A minibinder against a MerR-family regulator from Bacillaceae, edit by edit

Which protein is the target? It is a DNA-binding transcriptional regulator of the MerR family, possibly a single domain of it: MRIGEFIQVVHSTKDTVRHYEELGLIVPKRDSSYRSYQQKDVQDFQAIKEMQSLGLTLKEVQTFFEMKRTNGCGSDQLLQGVKLKLEKKRLEIQEQEKELKNKRLQVEGLISSLDRL

Which binder do the rounds begin from? It is a minibinder of 93 residues: DEEFAEAYRGLTRRQVFRALRRALPLLFFFFGGDDEEVRERLADRIIRIFRLARRLGLISERQFRYLRRLARRHARGEFDDEEEAEEVAEEDQ

Predicted complex (target, then binder):
């Protein structure tokens, strides 16, 4: 499929797709005069979307793509590497939860103080 | 699989269902490859995980049937229906 249909299927924009291409995350097949997006590109796009929804930066997403390319799809090395990176992300998210809780408590305290004016 | 159940402690069936559904694109991205037989075997392994979740009461029978169908669709390289997934999540009493 061409870029116009691909954008509709993945519910995105041309700018986002082009950005992923520049980063090497989406590499469509070349059909002489145009880029042809395959079902694999749809699946890769969805994987990028899910990784970002977990709080992974595009740089971290690129690292996962590189790990897959270097270690081989489905390899034990990839499995262990992915698990290690996700464990680190989990700890980062836990710290963010603590920070958000503290901010909420500070806002609640300020509201309480305003109620006493 | 006590550790498996612990990962979902405190979550509703709806939340567990959504987490399992969202894992599929990532699992197939990392471990599916381009070979249909490899992708089908991966789907079988994933479905065993979904069956464990049903057995532990983390998801309903209806949610399990949907996730099983979805895993097989992912093996074929197909997208899920986001609207239907929300309906199954909402009815997961």
């Amino acid at each position: 499929m061409r870029i116009g249909e691909f954008i509709q299927v993945v519910h995105s924009t041309k700018d986002t797709v082009r950005h992923y291409e520049e980063l090497g995350l989406i590499v469509p097949k070349r059909d002489s005069s145009y880029r042809s997006y395959q079902q694999k590109d749809v699946q890769d796009f969805q994987a990028i979307k899910e990784m970002q929804s977990l709080g992974l930066t595009l740089k971290e997403v690129q690292t996962f793509f590189e790990m897959k390319r270097t270690n081989g799809c489905g390899s034990d090395q990839l499995l262990q590497g992915v698990k290690l990176k996700l464990e680190k992300k989990r700890l980062e998210i836990q710290e963010q939860e603590k920070e958000l809780k503290n901010k909420r408590l500070q806002v609640e305290g300020l509201i309480s103080s305003l109620d006493r004016l | 699989d006590e550790e498996f159940a612990e990962a979902y402690r405190g979550l509703t069936r709806r939340q567990v269902f959504r987490a399992l559904r969202r894992a599929l694109p990532l699992l197939f991205f990392f471990f599916g490859g381009d070979d249909e037989e490899v992708r089908e075997r991966l789907a079988d392994r994933i479905i065993r995980i979904f069956r464990l979740a049903r057995r532990l009461g983390l998801i309903s029978e209806r949610q399990f049937r949907y996730l099983r169908r979805l895993a097989r669709r992912h093996a074929r390289g197909e997208f899920d229906d986001e609207e239907e997934a929300e309906e199954v999540a909402e009815e997961d009493q």

Where do the two meet? The binder's second helix lies against target helices. Its Leu26, Phe29 and Phe30 rest on a largely nonpolar surface that includes the target's Ala47, Met51, Phe64, Leu78 and Val82. Phe31 reaches the target's Gly74 and Leu79, and Arg22 pairs with the target's Glu50. To one side, binder loop residues Gly77 and Phe79 sit by a more polar stretch around the target's Gln39, Gln43 and Gln46.

How is each edit judged? Every structure and every binding outcome here is a computer prediction; nothing has been measured. Each round changes the incumbent, meaning the best design so far, and an edit is carried forward only if the new design is predicted to be better.

Is it true, as my colleague thinks, that the p.Arg22Gly variant binds the target more poorly than the incumbent? No, binding is predicted to be comparable, and the incumbent stays. Arg22, on the second helix, forms a salt bridge with the target's Glu50 and a hydrogen bond to its Ser53. Glycine has no side chain to do either and only grazes Glu50. Perhaps this charged pair, once the cost of stripping water from it is paid, adds little overall.

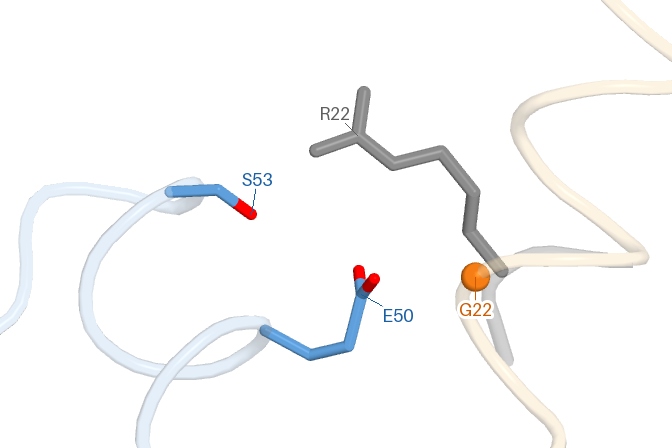
Close-up of p.Arg22Gly, with the old side chain in gray, the new one in orange and the target's Glu50 and Ser53 in blue. These views use one predicted model apiece and draw its polar contacts as dashes; some don't hold up in repeat predictions, and the text doesn't count them.

Does p.Gly77Gln strengthen or weaken the complex with the target? Neither, according to the prediction, so the incumbent is kept. Gly77 sits in a binder loop, where its backbone hydrogen-bonds to the target's Gln39 and Gln43. With glutamine those bonds are gone, and the new side chain packs against Gln43 instead. One modest polar interaction seems to have been traded for another.

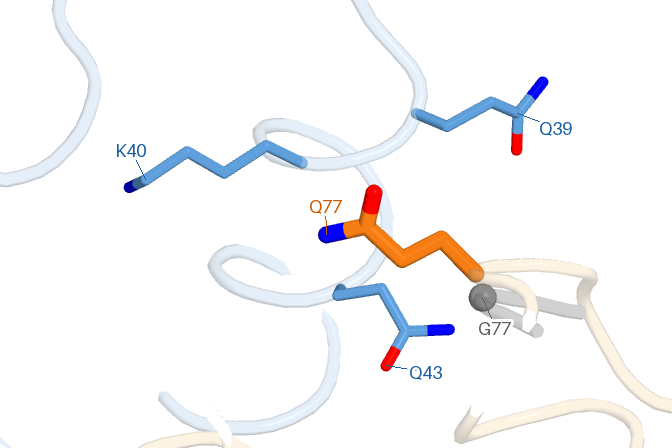
Close-up of p.Gly77Gln, with the target's Gln39, Lys40 and Gln43 drawn.

If p.Leu26Asp went into the binder, would the complex be more or less stable? Far less stable, by prediction, and the incumbent stands. Leu26, on the second helix, nestles against the target's Ala47, Glu50 and Met51. With aspartate there, the modelling cannot settle on a reliable placement of the binder at all. A likely reason is charge: aspartate is negative, poorly matched to nonpolar neighbors and repelled by Glu50.

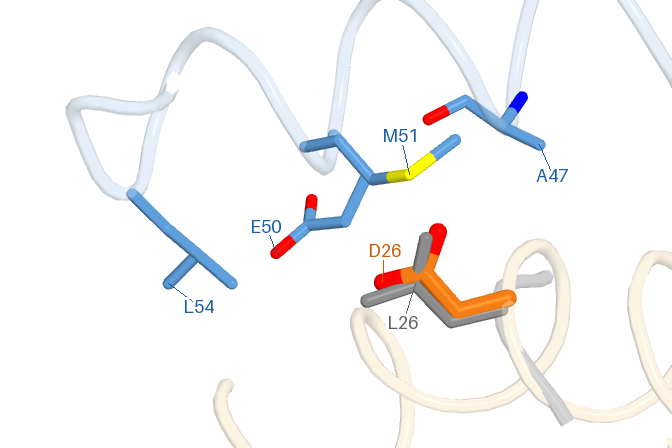
Close-up of p.Leu26Asp, with the target's Ala47, Glu50, Met51 and Leu54 drawn.

After p.Phe31Met/p.Glu91Asp, does the binder bind the target more or less avidly? Apparently neither; predicted binding looks unchanged, and the incumbent remains. Phe31, toward the end of the second helix, touches the target's Gly74 and Leu79, while Met31 keeps only Leu79. Residue 91, on the last helix, has no lasting contact with the target in either form. Methionine is also large and nonpolar, which may be why it serves about as well here.

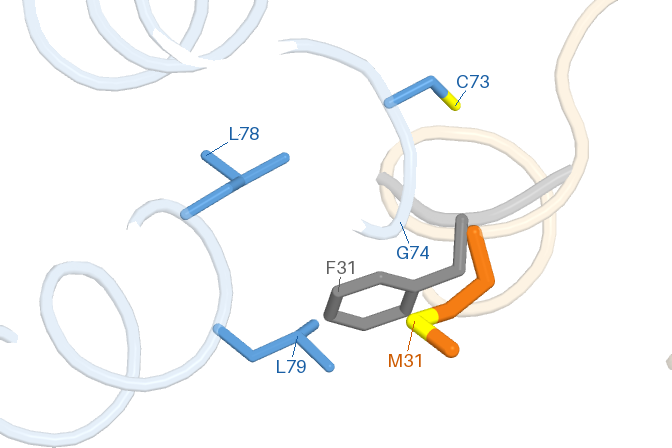
Close-up of p.Phe31Met, with the target's Cys73, Gly74, Leu78 and Leu79 drawn.

Is my colleague right that p.Asp80Glu makes a poorer binder than the incumbent? No, the two are predicted to be about equal, and the incumbent holds its place. Asp80 is a loop residue that brushes the target's Gln46, and Glu80 loses even that. Nearby, the backbone of the binder's Gly77 gives up its hydrogen bond to Gln43. The edit keeps the same negative charge and disturbs only marginal contacts, so a small effect is unsurprising.

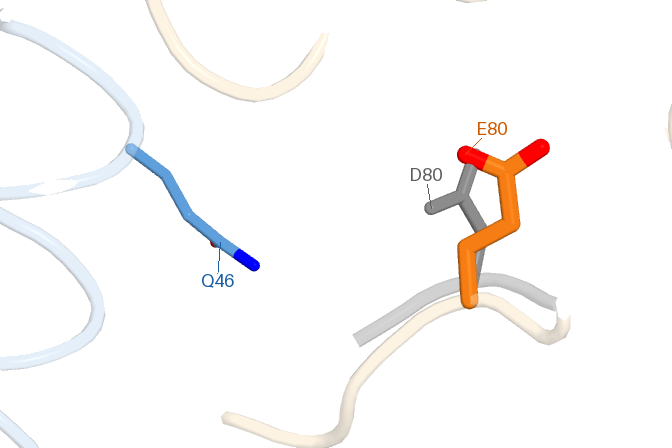
Close-up of p.Asp80Glu, with the target's Gln46 drawn.

Does p.Gly77Tyr strengthen or weaken the complex? It is predicted to strengthen it, and the tyrosine design becomes the incumbent. The backbone hydrogen bonds from Gly77 to the target's Gln39 and Gln43 disappear, but the tyrosine ring lies across Gln39, Lys40 and Gln43. Elsewhere, Arg22 loses its salt bridge with Glu50 and its hydrogen bond to Ser53, yet the design still comes out ahead. The probable gain is the broad aromatic surface, which covers more of this polar stretch than glutamine did.

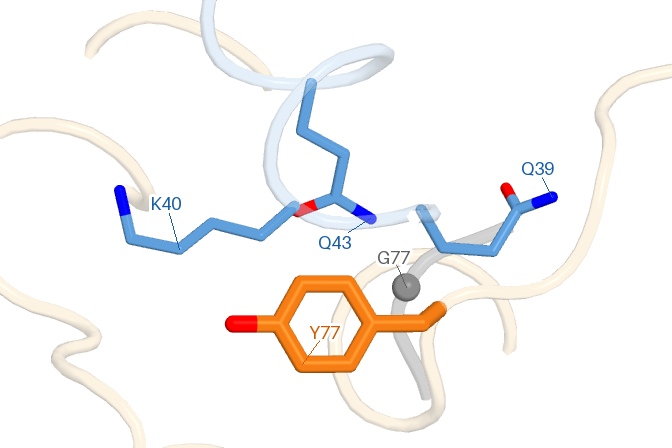
Close-up of p.Gly77Tyr, with the target's Gln39, Lys40 and Gln43 drawn.

If p.Tyr77Gly/p.Phe79Val went into the binder, would the complex be more or less stable? Less stable, the prediction says, so the incumbent keeps Tyr77 and Phe79. Gly77 regains its backbone hydrogen bonds to the target's Gln39 and Gln43 but loses the ring's packing, including that on Lys40. Phe79, in the same loop, rests on Val9 and Gln39, whereas the smaller Val79 rests on Gln46. Arg22 recovers its salt bridge with Glu50, without rescuing the design. Removing Tyr77 probably costs something, given the previous round, but the share due to Val79 cannot be separated.

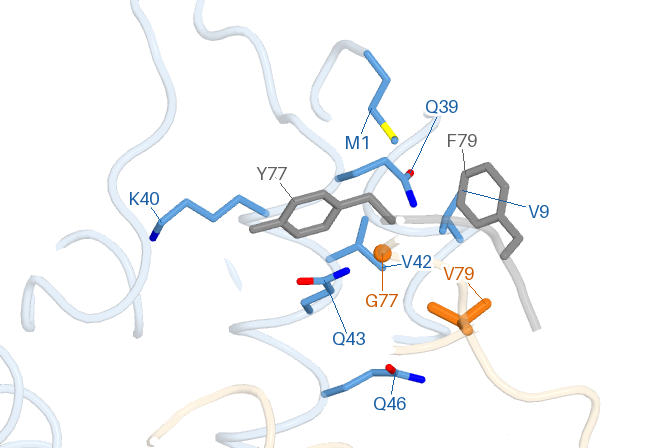
Close-up of p.Tyr77Gly/p.Phe79Val, with the target's Met1, Val9, Gln39, Lys40, Val42, Gln43 and Gln46 drawn.

After p.Phe29Met, does the binder hold the target more or less avidly? Less avidly, it is predicted, and the incumbent stays. Phe29, in the middle of the second helix, packs on the target's Asp44, Ala47, Met51, Phe65 and Lys68, and its backbone hydrogen-bonds to Lys68. Met29 keeps that bond but no longer packs on Asp44 or Lys68. Arg22 regains its salt bridge with Glu50 and Phe31 reaches Leu78, yet neither makes up the difference. The flat aromatic ring presumably suits this broad site better than a slim, flexible chain.

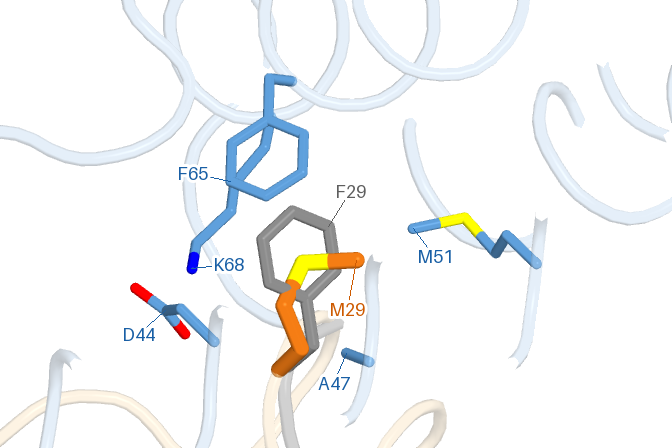
Close-up of p.Phe29Met, with the target's Asp44, Ala47, Met51, Phe65 and Lys68 drawn.

My colleague expects the p.Phe30Tyr variant to bind more poorly than the incumbent; is that so? Yes, and by a large margin in the prediction, so Phe30 stays. The listed contacts do not show why. Both residues pack on the target's Phe64, Leu78 and Val82, and both share a backbone hydrogen bond with Gly74. What differs is one hydroxyl group, and a plausible reading is that this polar group is costly to bury among such nonpolar neighbors.

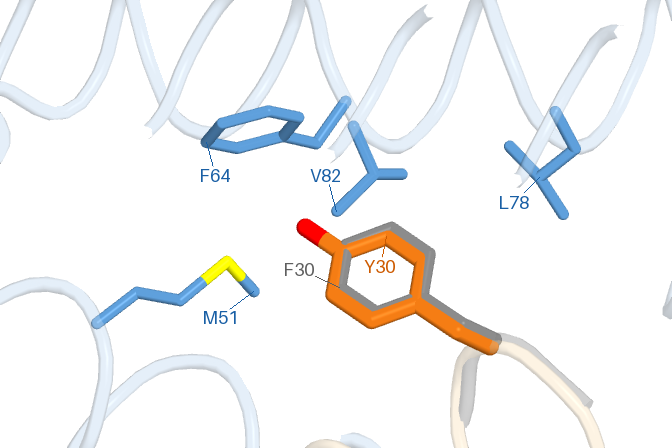
Close-up of p.Phe30Tyr, with the target's Met51, Phe64, Leu78 and Val82 drawn.

Does p.Leu26Asp/p.Phe30Ala strengthen or weaken the complex? The prediction has it weakened severely, and the incumbent is unchanged. Leu26 packs on the target's Ala47, Glu50 and Met51, and Phe30 on Phe64, Leu78 and Val82. With both replaced, no dependable binding arrangement emerges. Asp26 did as much damage on its own in an earlier round, so its charge may be enough to account for this, and nothing can be said about what Ala30 adds.

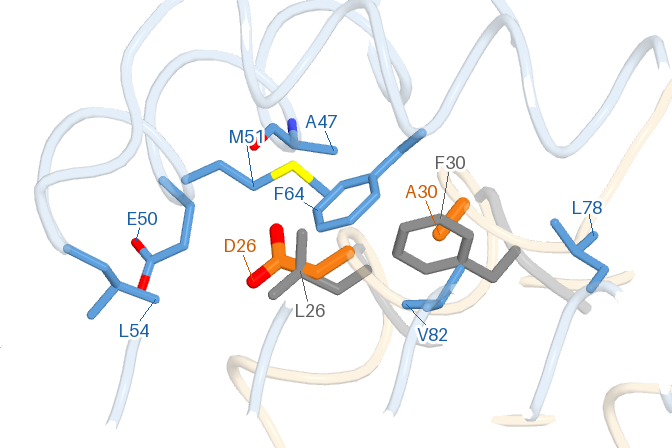
Close-up of p.Leu26Asp/p.Phe30Ala, with the target's Ala47, Glu50, Met51, Leu54, Phe64, Leu78 and Val82 drawn.

If p.His74Tyr went in, would the complex be more or less stable? About equally stable, by prediction, and the incumbent is retained. His74, on the fourth helix, packs on the target's Gln43 and hydrogen-bonds to it through its backbone. Tyr74 does the same and adds a hydrogen bond to Gln46. That extra bond brings no visible benefit, perhaps because the polar groups involved could bond to water just as well.

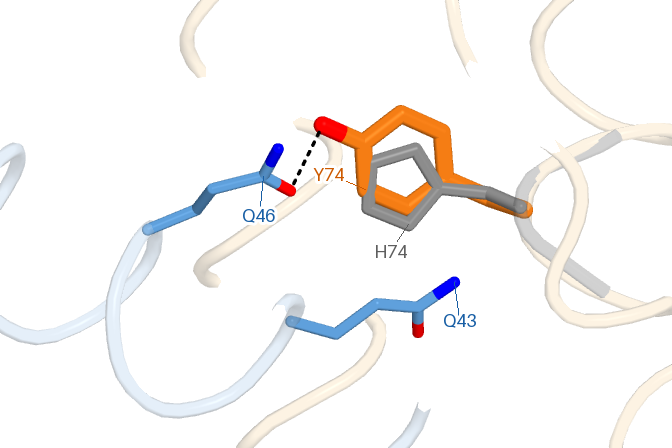
Close-up of p.His74Tyr, with the target's Gln43 and Gln46 drawn.

After p.Phe29Tyr, is the binder more or less avid for its target? Less avid, it is predicted, so Phe29 remains in the incumbent. Again the contacts offer no explanation: tyrosine packs on the same Asp44, Ala47, Met51, Phe65 and Lys68, and the backbone hydrogen bond to Lys68 survives. The added hydroxyl is the only chemical difference, so its polarity may be unwelcome here. Methionine, which is nonpolar but not aromatic, also fell short at this position.

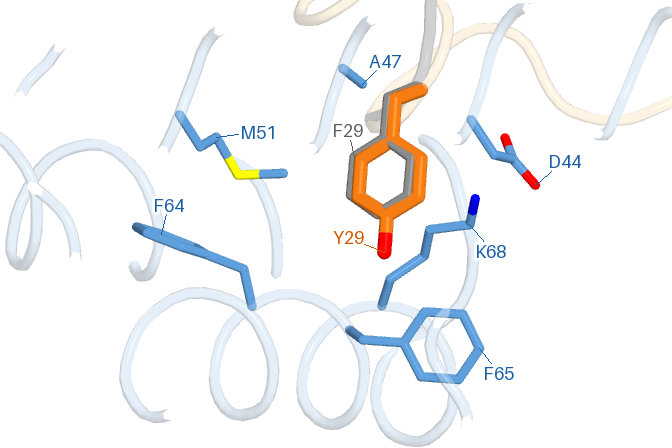
Close-up of p.Phe29Tyr, with the target's Asp44, Ala47, Met51, Phe64, Phe65 and Lys68 drawn.

Would my colleague be correct to say that p.Pro25Thr/p.Tyr77Gln binds more poorly than the incumbent? Yes, poorer binding is what the prediction shows, and the incumbent stays. Pro25, near the start of the second helix, packs on the target's Gln46, and Thr25 touches Glu50 as well. In the loop, Gln77 keeps Gln43 but loses the tyrosine's hold on Gln39 and Lys40. Arg22 regains its salt bridge with Glu50. The smaller reach of Gln77 is a reasonable suspect, but this round cannot divide the blame between the edits.

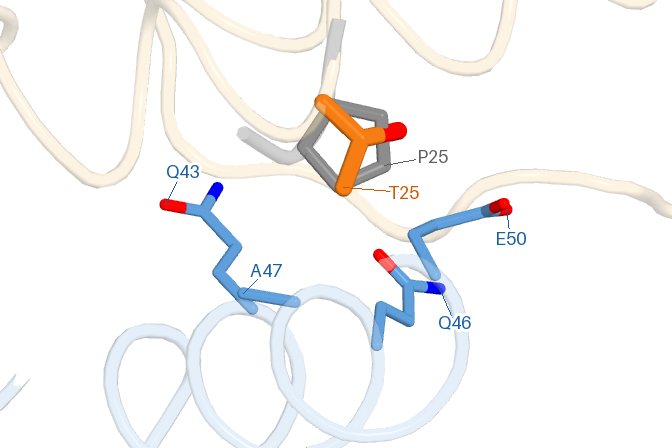
Close-up of p.Pro25Thr, with the target's Gln43, Gln46, Ala47 and Glu50 drawn.

Does p.Arg22Gly/p.Asp80Pro strengthen or weaken the complex? It strengthens it, in the prediction, and both edits pass into the new incumbent. Arg22 packs on the target's Glu50, which Gly22 scarcely meets, and residue 80 has no lasting contact with the target as either aspartate or proline. The contacts therefore do not explain the gain. Gly22 alone made no real difference in the starting design, but Pro80 has not been tried alone, so the credit belongs to the pair.

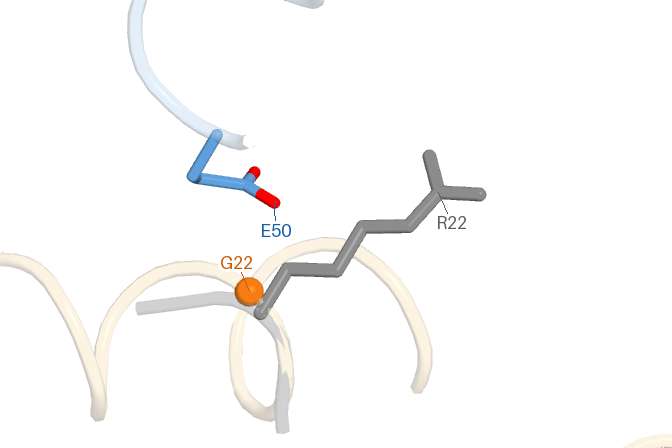
Close-up of p.Arg22Gly, with the target's Glu50 drawn.

If p.Phe28Tyr went into the binder, would the complex become more or less stable? Neither; its predicted stability is about the same, and the incumbent keeps Phe28. This second-helix residue hydrogen-bonds to the target's Gln43 through its backbone. Tyr28 loses that bond and merely skims Gln43. Since the two side chains are both large and aromatic, the change may be too mild to matter at a position with so little contact.

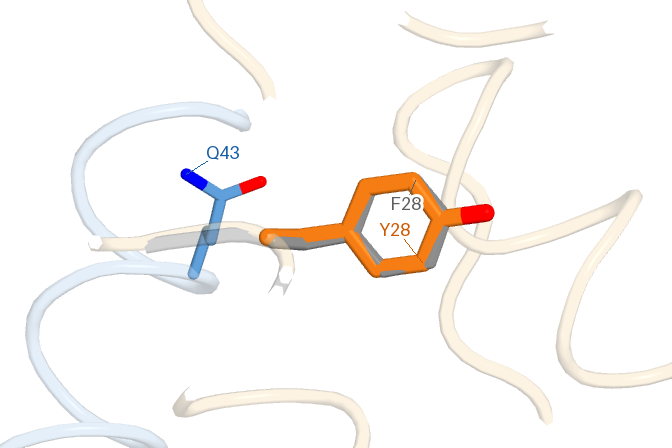
Close-up of p.Phe28Tyr, with the target's Gln43 drawn.

After p.Phe29His/p.Phe30Ile, does the binder bind more or less avidly? Much less avidly, according to the prediction, and the incumbent stands. Phe29 covers the target's Asp44, Ala47, Met51, Phe65 and Lys68, and Phe30 covers Met51, Phe64, Leu78 and Val82. Once both are replaced, the model finds no trustworthy way to seat the binder. Histidine is more polar than phenylalanine and isoleucine lacks a ring, so either could contribute, but the round does not say which matters more.

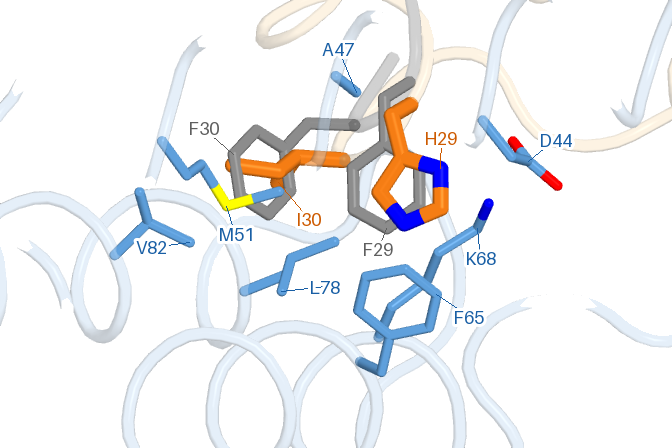
Close-up of p.Phe29His/p.Phe30Ile, with the target's Asp44, Ala47, Met51, Phe65, Lys68, Leu78 and Val82 drawn.

Is it true, as my colleague suspects, that p.Tyr77Gln alone binds the target more poorly than the incumbent? Yes, the prediction agrees, and Tyr77 stays. Gln77 packs on the target's Gln43 and hydrogen-bonds to it, and the backbone of His74 gains a hydrogen bond to the same residue. What goes missing is the packing on Gln39 and Lys40. The added hydrogen bonds apparently do not replace the tyrosine's larger aromatic surface.

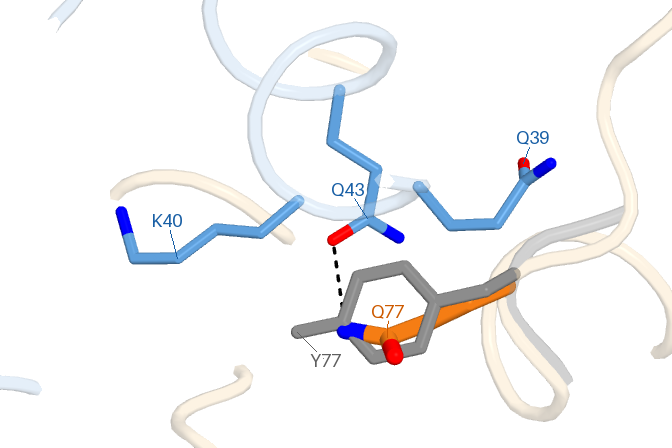
Close-up of p.Tyr77Gln, with the target's Gln39, Lys40 and Gln43 drawn.

Does p.Phe28Leu/p.His74Leu strengthen or weaken the complex? It is predicted to weaken it, so the incumbent is kept. Leu28 loses the backbone hydrogen bond to the target's Gln43 and has no steady contact left. Leu74 moves the other way: where His74 only brushed Gln46, it packs on Gln43 and hydrogen-bonds to it through its backbone. Meanwhile Phe79 lets go of Gln43 and Gln46, which may be part of the cost. The two edits cannot be told apart.

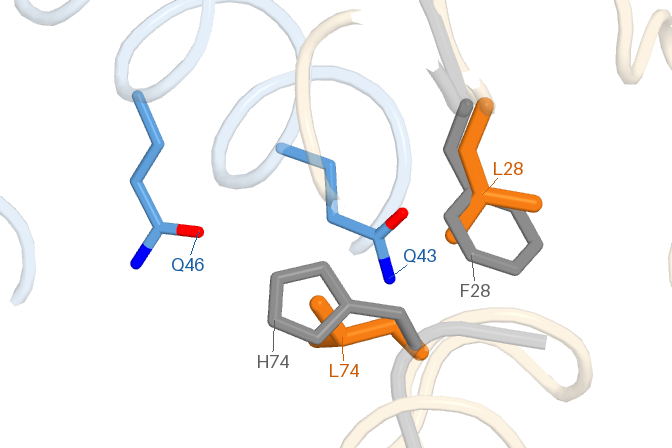
Close-up of p.Phe28Leu/p.His74Leu, with the target's Gln43 and Gln46 drawn.

If p.Pro25Ile went into the binder, would the complex be more or less stable? More stable, the prediction says, and isoleucine enters the incumbent. Proline and isoleucine both pack on the target's Gln46, so the contacts alone do not account for the improvement. Isoleucine is the larger and more nonpolar of the two, which may let it fill this edge of the interface better.

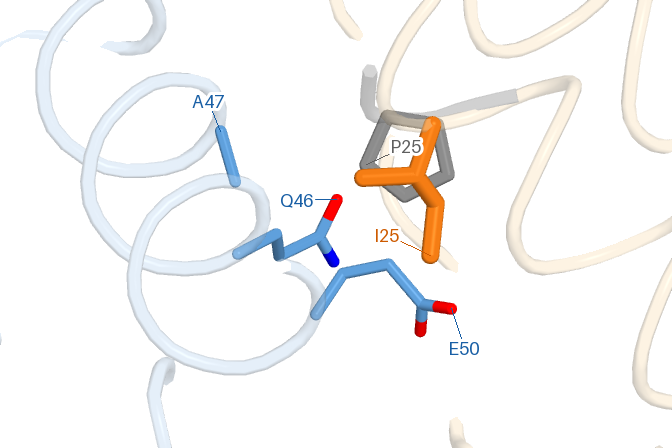
Close-up of p.Pro25Ile, with the target's Gln46, Ala47 and Glu50 drawn.

Which design stands at the end? It is the one carrying p.Arg22Gly/p.Pro25Ile/p.Gly77Tyr/p.Asp80Pro, predicted to bind far better than the starting design: DEEFAEAYRGLTRRQVFRALRGALILLFFFFGGDDEEVRERLADRIIRIFRLARRLGLISERQFRYLRRLARRHARYEFPDEEEAEEVAEEDQ

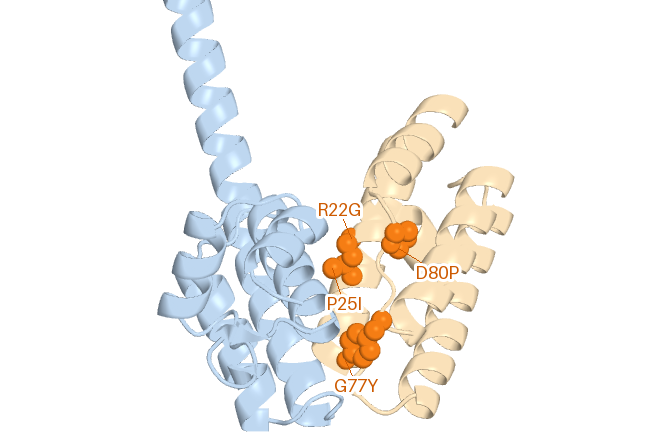
The whole final complex, with the target in pale blue, the binder in pale orange and the side chains that differ from the start as orange spheres.

What, then, does this target want from a binder? Above all, the predictions favor a nonpolar second helix. Position 26 calls for a nonpolar side chain such as leucine against the target's Ala47 and Met51, and a negative charge there, close to Glu50, is the thing to avoid. Position 29 favors phenylalanine, since methionine and tyrosine each did worse. Position 30 is stricter still: adding a single hydroxyl was predicted to be very costly, while alanine and isoleucine were seen only alongside other edits. Position 31 is more forgiving, as methionine appeared to serve about as well as phenylalanine.

What suits the polar stretch around Gln39, Lys40 and Gln43? A tyrosine at position 77, which the predictions prefer to both glycine and glutamine. Phe79 beside it is worth keeping, though its value was never tested alone.

And the edges? Isoleucine is favored over proline at position 25. The salt bridge from Arg22 to Glu50 looks dispensable, and Gly22 with Pro80 helped as a pair for reasons the contacts do not reveal. Tyrosine is tolerated at positions 28 and 74, whereas leucine at both together is best avoided. The broader lesson is that, in these predictions, well-matched nonpolar and aromatic surface counts for more than an extra hydrogen bond or salt bridge at the rim.